# Reshaping a nanobody against a Treponema YopX domain protein

The target was a YopX protein domain-containing protein from Treponema: MKNFKQYQYRRIMTKENKVADGDYKIEDSVTIRVKNGFLNDTTDEEGNLLPAIETTDGTHIEHWKNGVLHCDNEPAVIDHIDNYEEWWHNGLQVPSKK

The starting binder was a nanobody (VHH): QWQLVESGGGLVQAGGSLRLSCTASGFTSRVREMGWYRQTAGNEREWVAFINRFRLAEYADSVKGRFTISRDNAKNTVYLQMNSLKPEDTAVYYCAAAVLREGSISDGYDYWGQGTPVTVSS

The predicted pose of the binder on its target:
């Protein structure tokens, strides 16, 4: 797992980022996953989903597909601190299915 | 229409504290991160801090340990707690927001507030 300073978080989040594929742990507080040159959900060796962004304490989770927010049947953004979620399909925000 | 509204500026003695607030409205969920810049007359805006929607924060070296940024995602509001203020912190403080365009962000901030003046007297 690669550690980044917070300053580099903004560079990972751009469309034109050149950060290598991998898992990036920032400030021991959040993990960001890059696959195919983009923010992406990945899977572990057992096939379990790993969100593109998740905080170490589990309070915030984001699902991304090829650099855009996306999740088929669940919210793409889940925040347990503010009890708040967003639904996104292929980079377009959609109404909540709940 | 989008709107960024700052509040909390004013006059304070050196060593004192102020808390700035900035609320974003008219943005749906496109706001990825919010931050603070400051500007003195005749100079470029200087970055102070940012915070993203999962509360990862970063600070300019000149304010580390004295300023704390925080965020309420449900209200699209960012706060800047400024402690141990120095006369050098005197500036107009601007709130800024970066948005998500088609599931990604641009480099830098797209939207700016009108500014809230802070004066720190010696």
């Amino acid at each position: 797992m690669k550690n980044f300073k917070q300053y580099q978080y903004r560079r990972i989040m751009t469309k034109e980022n050149k950060v290598a594929d991998g898992d990036y742990k920032i400030e021991d507080s959040v993990t960001i996953r890059v696959k195919n040159g983009f923010l992406n959900d990945t899977t572990d060796e057992e096939g379990n989903l790993l969100p593109a962004i998740e905080t170490t304490d589990g309070t915030h989770i984001e699902h991304w597909k090829n650099g855009v927010l996306h999740c088929d049947n669940e919210p793409a953004v889940i925040d347990h601190i503010d009890n708040y979620e967003e639904w996104w399909h292929n980079g377009l925000q959609v109404p909540s299915k709940k | 229409q989008w709107q960024l509204v700052e509040s909390g500026g004013g006059l304070v003695q050196a060593g004192g504290s102020l808390r700035l607030s900035c609320t974003a409205s008219g943005f749906t969920s496109r706001v990825r991160e919010m931050g603070w810049y400051r500007q003195t007359a005749g100079n470029e805006r200087e970055w102070v801090a940012f915070i993203n929607r999962f509360r990862l924060a970063e600070y300019a070296d000149s304010v580390k340990g004295r300023f704390t940024i925080s965020r309420d995602n449900a209200k699209n509001t960012v706060y800047l707690q400024m402690n141990s203020l120095k006369p050098e912190d005197t500036a107009v403080y601007y709130c800024a927001a970066a948005v998500l365009r088609e599931g990604s962000i641009s480099d830098g901030y797209d939207y700016w507030g009108q500014g809230t003046p802070v004066t720190v007297s010696s």

The site combined a target helix carrying Gln6, Tyr9, Arg10 and Met13, a hydrophobic patch around Val30 and Ile53, and the acidic Glu62, Asp79, Asp82 and Glu86. All three binder CDR loops reached it.

Numbering is sequential along each chain, and residues below are the binder's unless marked as the target's. Every structure and outcome was computed, with nothing measured at the bench. Each variant was compared with its parent, the best design up to that point.

## Ser29Gln + Asp107Thr

Ser29Gln + Asp107Thr left computed binding about level, so the parent stayed. Position 29 in CDR1 gave up contact with target Glu86 and a hydrogen bond to target Gln93. In CDR3, position 107 traded packing against target Thr14 for a backbone hydrogen bond to target Arg10, perhaps compensating.

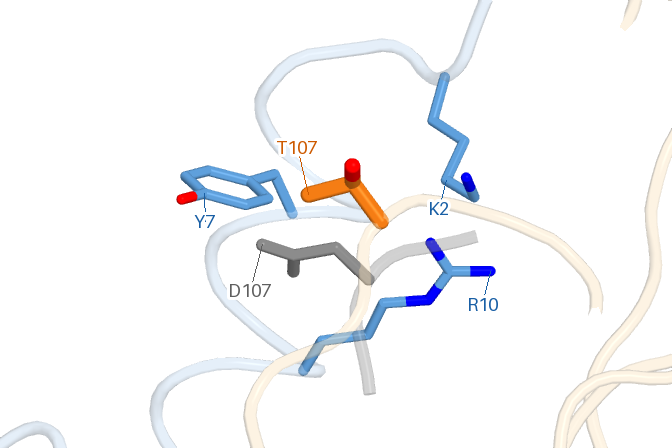
Asp107Thr near target Lys2, Tyr7 and Arg10, overlaid on the new pose, with the old side chain gray, the new orange and the target blue. These views use one predicted model apiece and draw its polar contacts as dashes; the description keeps to bonds found in a majority of the models.

## Glu33Ala + Glu58Ile + Asp107Ser

With Glu33Ala + Glu58Ile + Asp107Ser, computed binding went down sharply, and no reliable pose emerged. Glu33 had formed a salt bridge with target Arg10, which alanine cannot do. That loss is a plausible cause, though the changes were not separated.

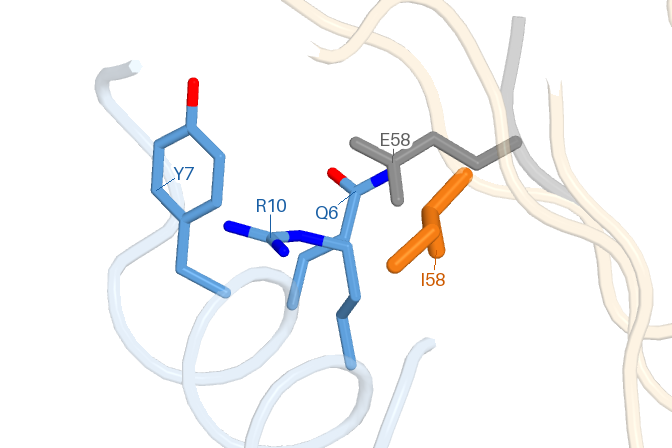
Glu58Ile with target Gln6, Tyr7 and Arg10.

## Phe50Leu + Gly103Leu

Phe50Leu + Gly103Leu made little difference to computed binding and was not kept. Leu50 lay against target Gln6, whereas phenylalanine had met target Arg10, and position 103 only grazed the target either way. Arg32 lost its hydrogen bond to target Tyr9 without evident cost.

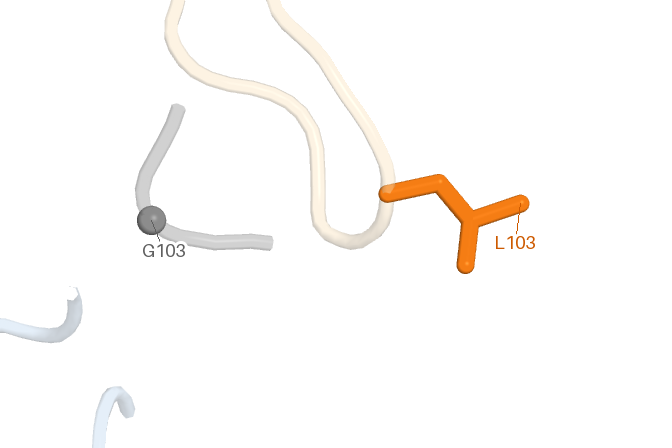
Gly103Leu overlaid on the new pose, with no target residue near enough to draw.

## Ser29Phe + Arg101Pro

Ser29Phe + Arg101Pro sent computed binding far down, leaving the binder's placement uncertain. Phenylalanine may have been too bulky for serine's spot beside target Glu86. Alternatively, although Arg101 had no consistent target contact, proline there may have distorted CDR3.

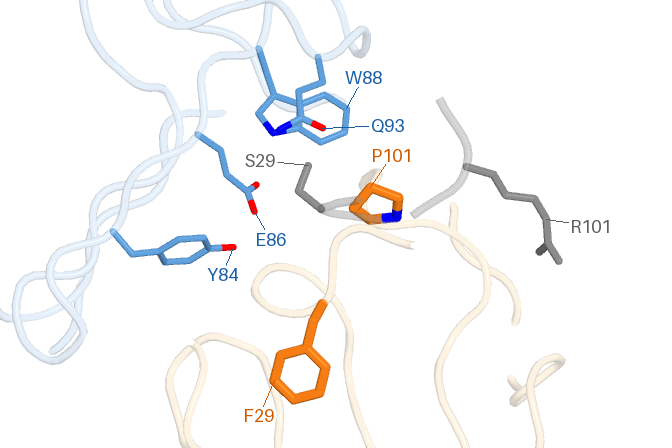
Ser29Phe + Arg101Pro laid onto the parent's pose, with target Tyr84, Glu86, Trp88 and Gln93.

## Arg32Tyr + Ile105Val

Arg32Tyr + Ile105Val raised computed binding and became the parent. Arg32 had hydrogen-bonded to target Tyr9. Tyrosine instead rested against target Met13 and Glu62 and hydrogen-bonded to the latter, so a ring with a polar tip seemed to suit this mixed surface. The smaller Val105 kept isoleucine's contact with target Met13.

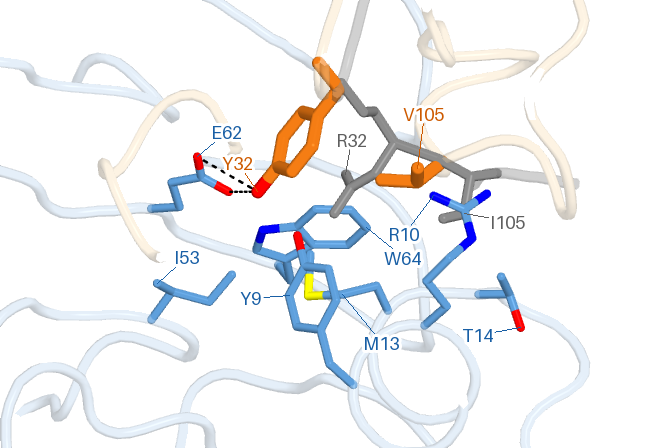
Arg32Tyr + Ile105Val with target Tyr9, Met13, Glu62 and Trp64.

## Glu102Arg

With Glu102Arg, computed binding went up, and the change was carried forward. Both side chains merely brushed target Val68 and Gly91, so direct contacts don't explain the gain. Elsewhere, Arg30 moved from target Glu86 to target Tyr84.

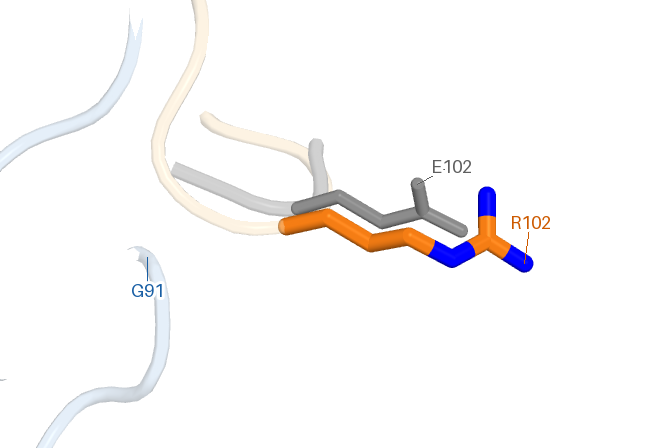
Glu102Arg beside target Gly91.

## Tyr32Arg + Arg102Leu

Tyr32Arg + Arg102Leu brought computed binding down steeply. Tyrosine's packing against target Met13, Glu62 and Trp64 gave way to a positive charge near target Arg10, probably a repulsive pairing. Leu102 remained at the fringe of the interface.

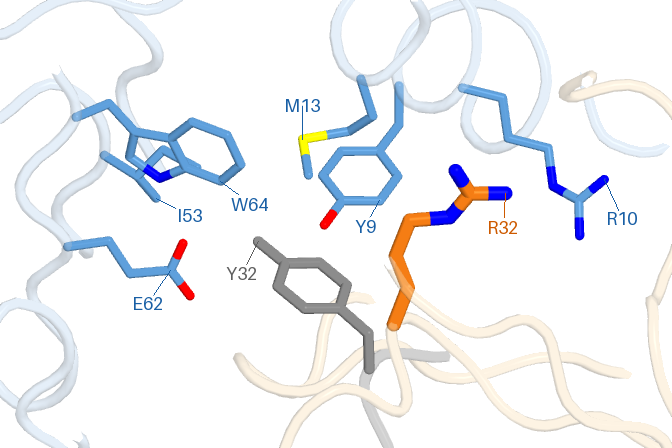
Tyr32Arg with target Arg10, Met13, Glu62 and Trp64.

## Arg102Asn + Ser104Pro + Val105Ile

Arg102Asn + Ser104Pro + Val105Ile lowered computed binding. Pro104 gained contact with target Thr14 and Lys15, and Ile105 added a backbone hydrogen bond with target Met13. Two losses may have outweighed these: Ser104's hydrogen bond to the target Gly67 backbone, and Arg53's salt bridge with target Glu62.

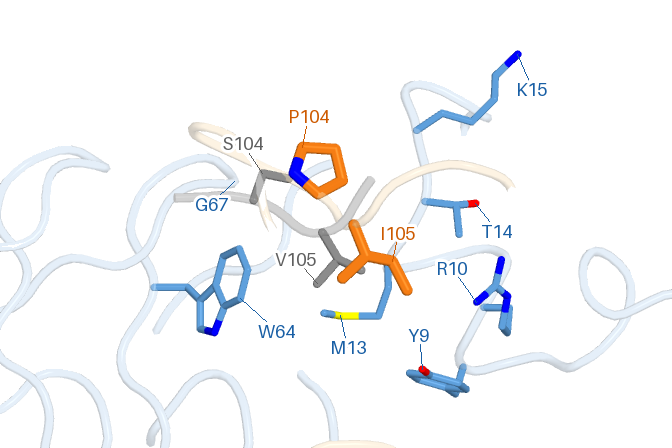
Ser104Pro + Val105Ile with target Met13, Thr14, Lys15 and Gly67.

## Tyr32His + Asp107Gln

After Tyr32His + Asp107Gln, computed binding held steady, and the parent was retained. His32 exchanged tyrosine's contacts for a hydrogen bond to target Tyr9, while Gln107 settled against target Thr14 and Glu16. Either the smaller ring was an adequate substitute, or glutamine may have offset a loss.

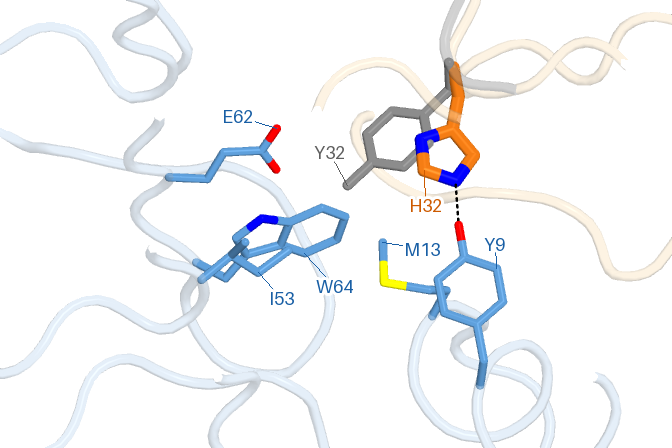
Tyr32His with target Tyr9, Met13, Glu62 and Trp64.

## Ser104Pro

Ser104Pro alone drove computed binding far down. Serine's hydrogen bond to target Gly67 disappeared, and proline found no lasting partner. Gly103 also lost its backbone bond with target Leu69, and Tyr32 its hold on target Glu62, suggesting that the disturbance spread beyond CDR3.

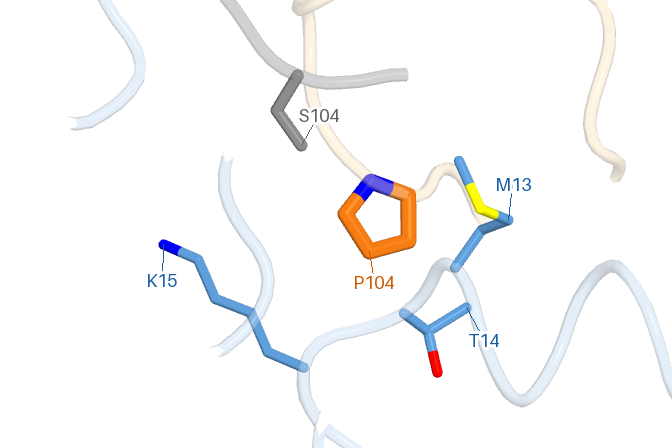
Ser104Pro overlaid on the new pose, with target Met13, Thr14 and Lys15.

## Arg53Ser

With Arg53Ser, computed binding went down. This CDR2 arginine had formed salt bridges with target Glu62 and Glu86, whereas the short, neutral serine offered only a hydrogen bond to the former. The pose shifted and Arg30 took over both acids, apparently without fully compensating.

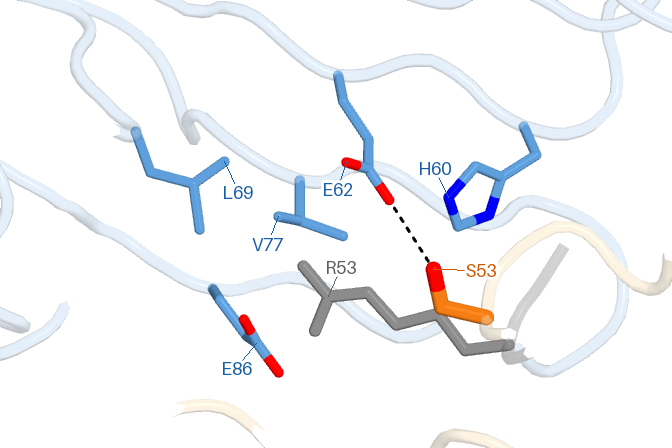
Arg53Ser with target Glu62, Val77 and Glu86.

## Tyr32Arg

Tyr32Arg by itself caused a large fall in computed binding, isolating tyrosine's value in this parent. Arginine formed a salt bridge with target Glu62 and a hydrogen bond to target Tyr9, but lost the packing against target Met13 and Trp64. A ring seemed to matter more here than a charge pair.

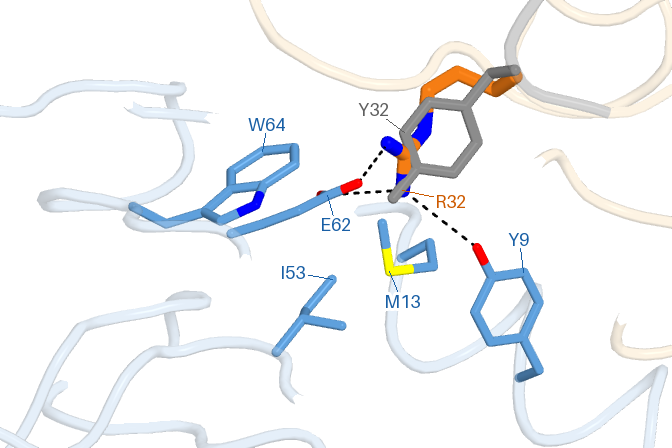
Tyr32Arg with target Tyr9, Met13, Glu62 and Trp64.

## Gly108Pro

Gly108Pro cut computed binding heavily. Both residues only skimmed target Arg10, so local contacts offer little explanation. CDR3 may need a backbone shape that glycine allows and proline forbids.

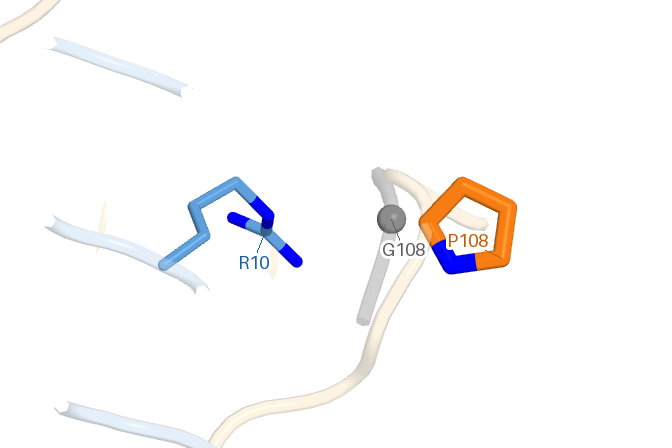
Gly108Pro beside target Arg10.

## Arg53Leu + Arg55Phe + Ser106Thr

With Arg53Leu + Arg55Phe + Ser106Thr, computed binding plunged and the binder adopted a different pose. The arginines' salt bridges to target Glu62, Glu86, Asp79 and Asp82 vanished, probably removing an anchor. Phe55 landed around target Ile26 and Val30, while Leu53 and Thr106 made no stable contact.

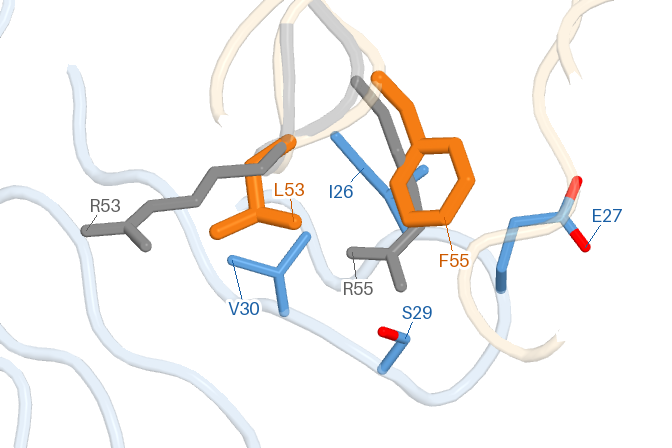
Arg53Leu + Arg55Phe overlaid on the new pose, with target Ile26, Glu27, Ser29 and Val30.

## Phe54Thr + Asp107Ser + Gly108Tyr

Phe54Thr + Asp107Ser + Gly108Tyr took computed binding down a long way. Phe54 had covered target Val30, Ile53 and His60, but threonine no longer reached the isoleucine. Poorer hydrophobic coverage or the loss of Gly108 may have outweighed Ser107's new hydrogen bonds to target Arg10 and Glu16.

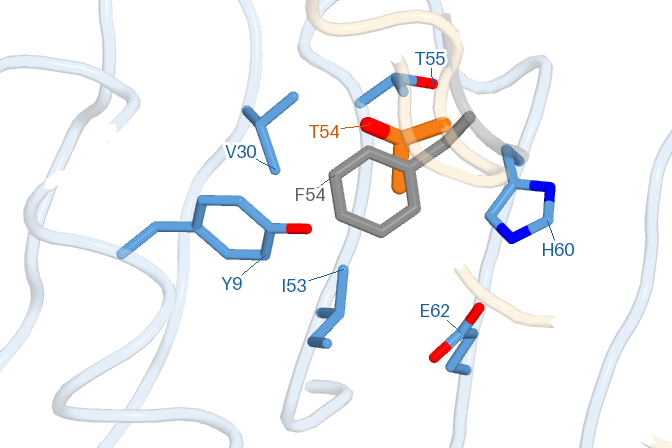
Phe54Thr with target Val30, Ile53 and His60.

## Asn52Thr + Ser104Pro + Val105Ile

With Asn52Thr + Ser104Pro + Val105Ile, computed binding went up, giving a new parent in a shifted pose. Thr52 packed against target Tyr9, where asparagine had made a hydrogen bond. Position 105 left target Met13 for target Met1, Tyr7 and Arg11, and Glu33 gained a hydrogen bond to target Gln6. Pro104 had no persistent contact.

The same CDR3 pair had lowered computed binding alongside Arg102Asn. Its effect therefore seemed to depend on having Thr52, keeping Arg102, or both.

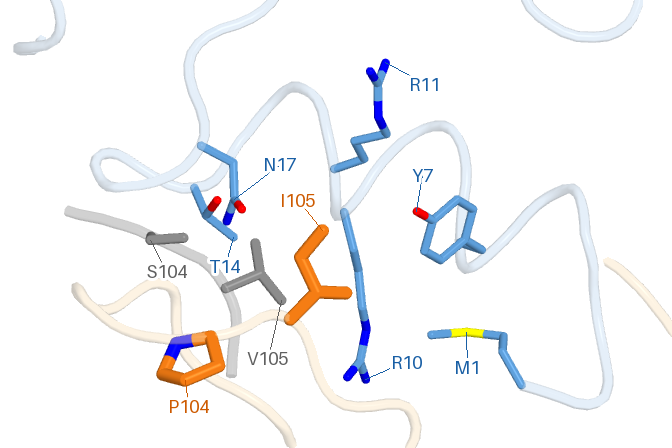
Ser104Pro + Val105Ile overlaid on the new pose, with target Met1, Tyr7, Arg10 and Arg11.

## Leu100Tyr

Leu100Tyr pushed computed binding sharply down. Leucine had nestled against target Met13 and Trp64. Tyrosine left the methionine and reached target Leu69 and Trp88, but the pose moved and Glu33 lost its hold on target Gln6. The larger side chain may have levered the binder out of position.

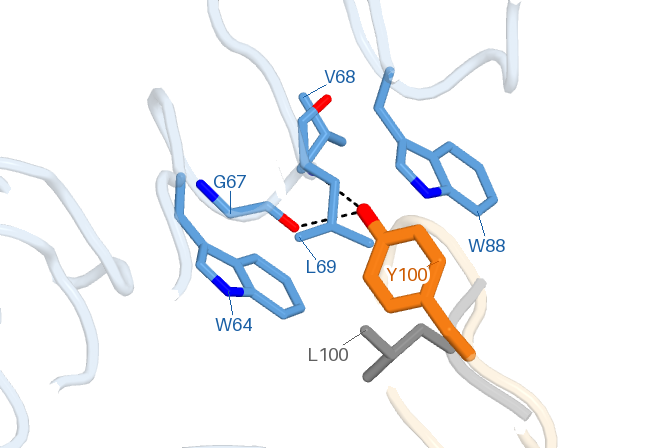
Leu100Tyr overlaid on the new pose, with target Trp64, Leu69 and Trp88.

## Glu58Gly

Glu58Gly left computed binding essentially unchanged and was not adopted. Packing against target Asn3 and a salt bridge with target Lys5 were lost. Perhaps they contributed little, or perhaps new contacts in the shifted pose, including Arg30's salt bridge with target Asp82, replaced them.

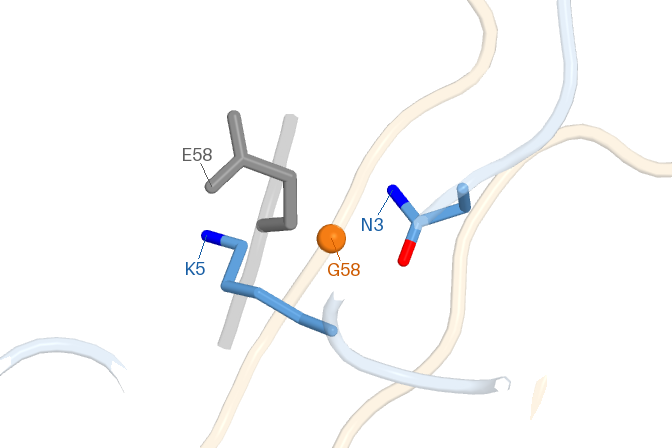
Glu58Gly with target Asn3 and Lys5.

## Thr52Arg + Gly108Asp

After Thr52Arg + Gly108Asp, computed binding dropped steeply. Position 52 stopped packing against target Tyr9, position 108 lost its backbone hydrogen bond to target Arg10, and the pose shifted. Arginine's bulk or aspartate's more restricted backbone could have been responsible.

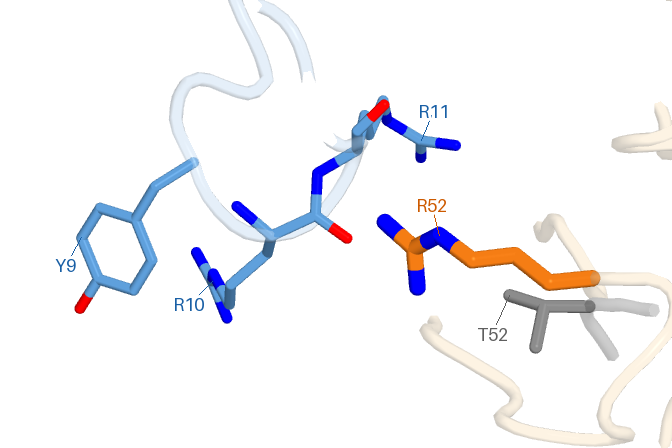
Thr52Arg with target Tyr9, Arg10 and Arg11.

## What this target wants

The best design carried Arg32Tyr + Asn52Thr + Glu102Arg + Ser104Pro, with position 105 back at isoleucine. Its computed binding was far above the starting design's, and its interface was confidently predicted.

Its sequence was: QWQLVESGGGLVQAGGSLRLSCTASGFTSRVYEMGWYRQTAGNEREWVAFITRFRLAEYADSVKGRFTISRDNAKNTVYLQMNSLKPEDTAVYYCAAAVLRRGPISDGYDYWGQGTPVTVSS

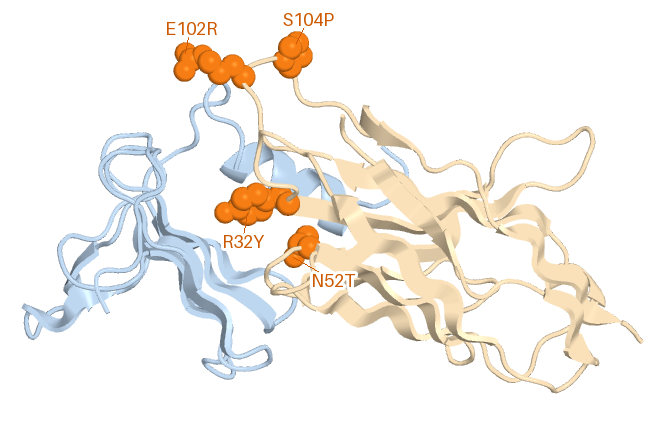
The final complex, with the target pale blue, the binder pale orange and side chains that differ from the start as orange spheres.

The predictions favor positive charge facing the target's acids: Arg30 and Arg53 near target Glu62 and Glu86, and Arg55 at target Asp79 and Asp82. They also favor a ring at position 32 beside target Met13, and leucine over tyrosine at 100. Phe54 on the hydrophobic patch, an acidic Glu33 at target Arg10 and a compact residue at 52 against target Tyr9 complete the picture, though these and Arg55 were changed only in combinations, and Arg30 never.

In CDR3, the predictions favor glycine at 108 and arginine at 102, which ultimately paired with target Glu16. They argue against stripping CDR2 of its arginines or putting arginine at 32. Proline calls for caution: at 104 it was costly alone, yet belonged to the best combination.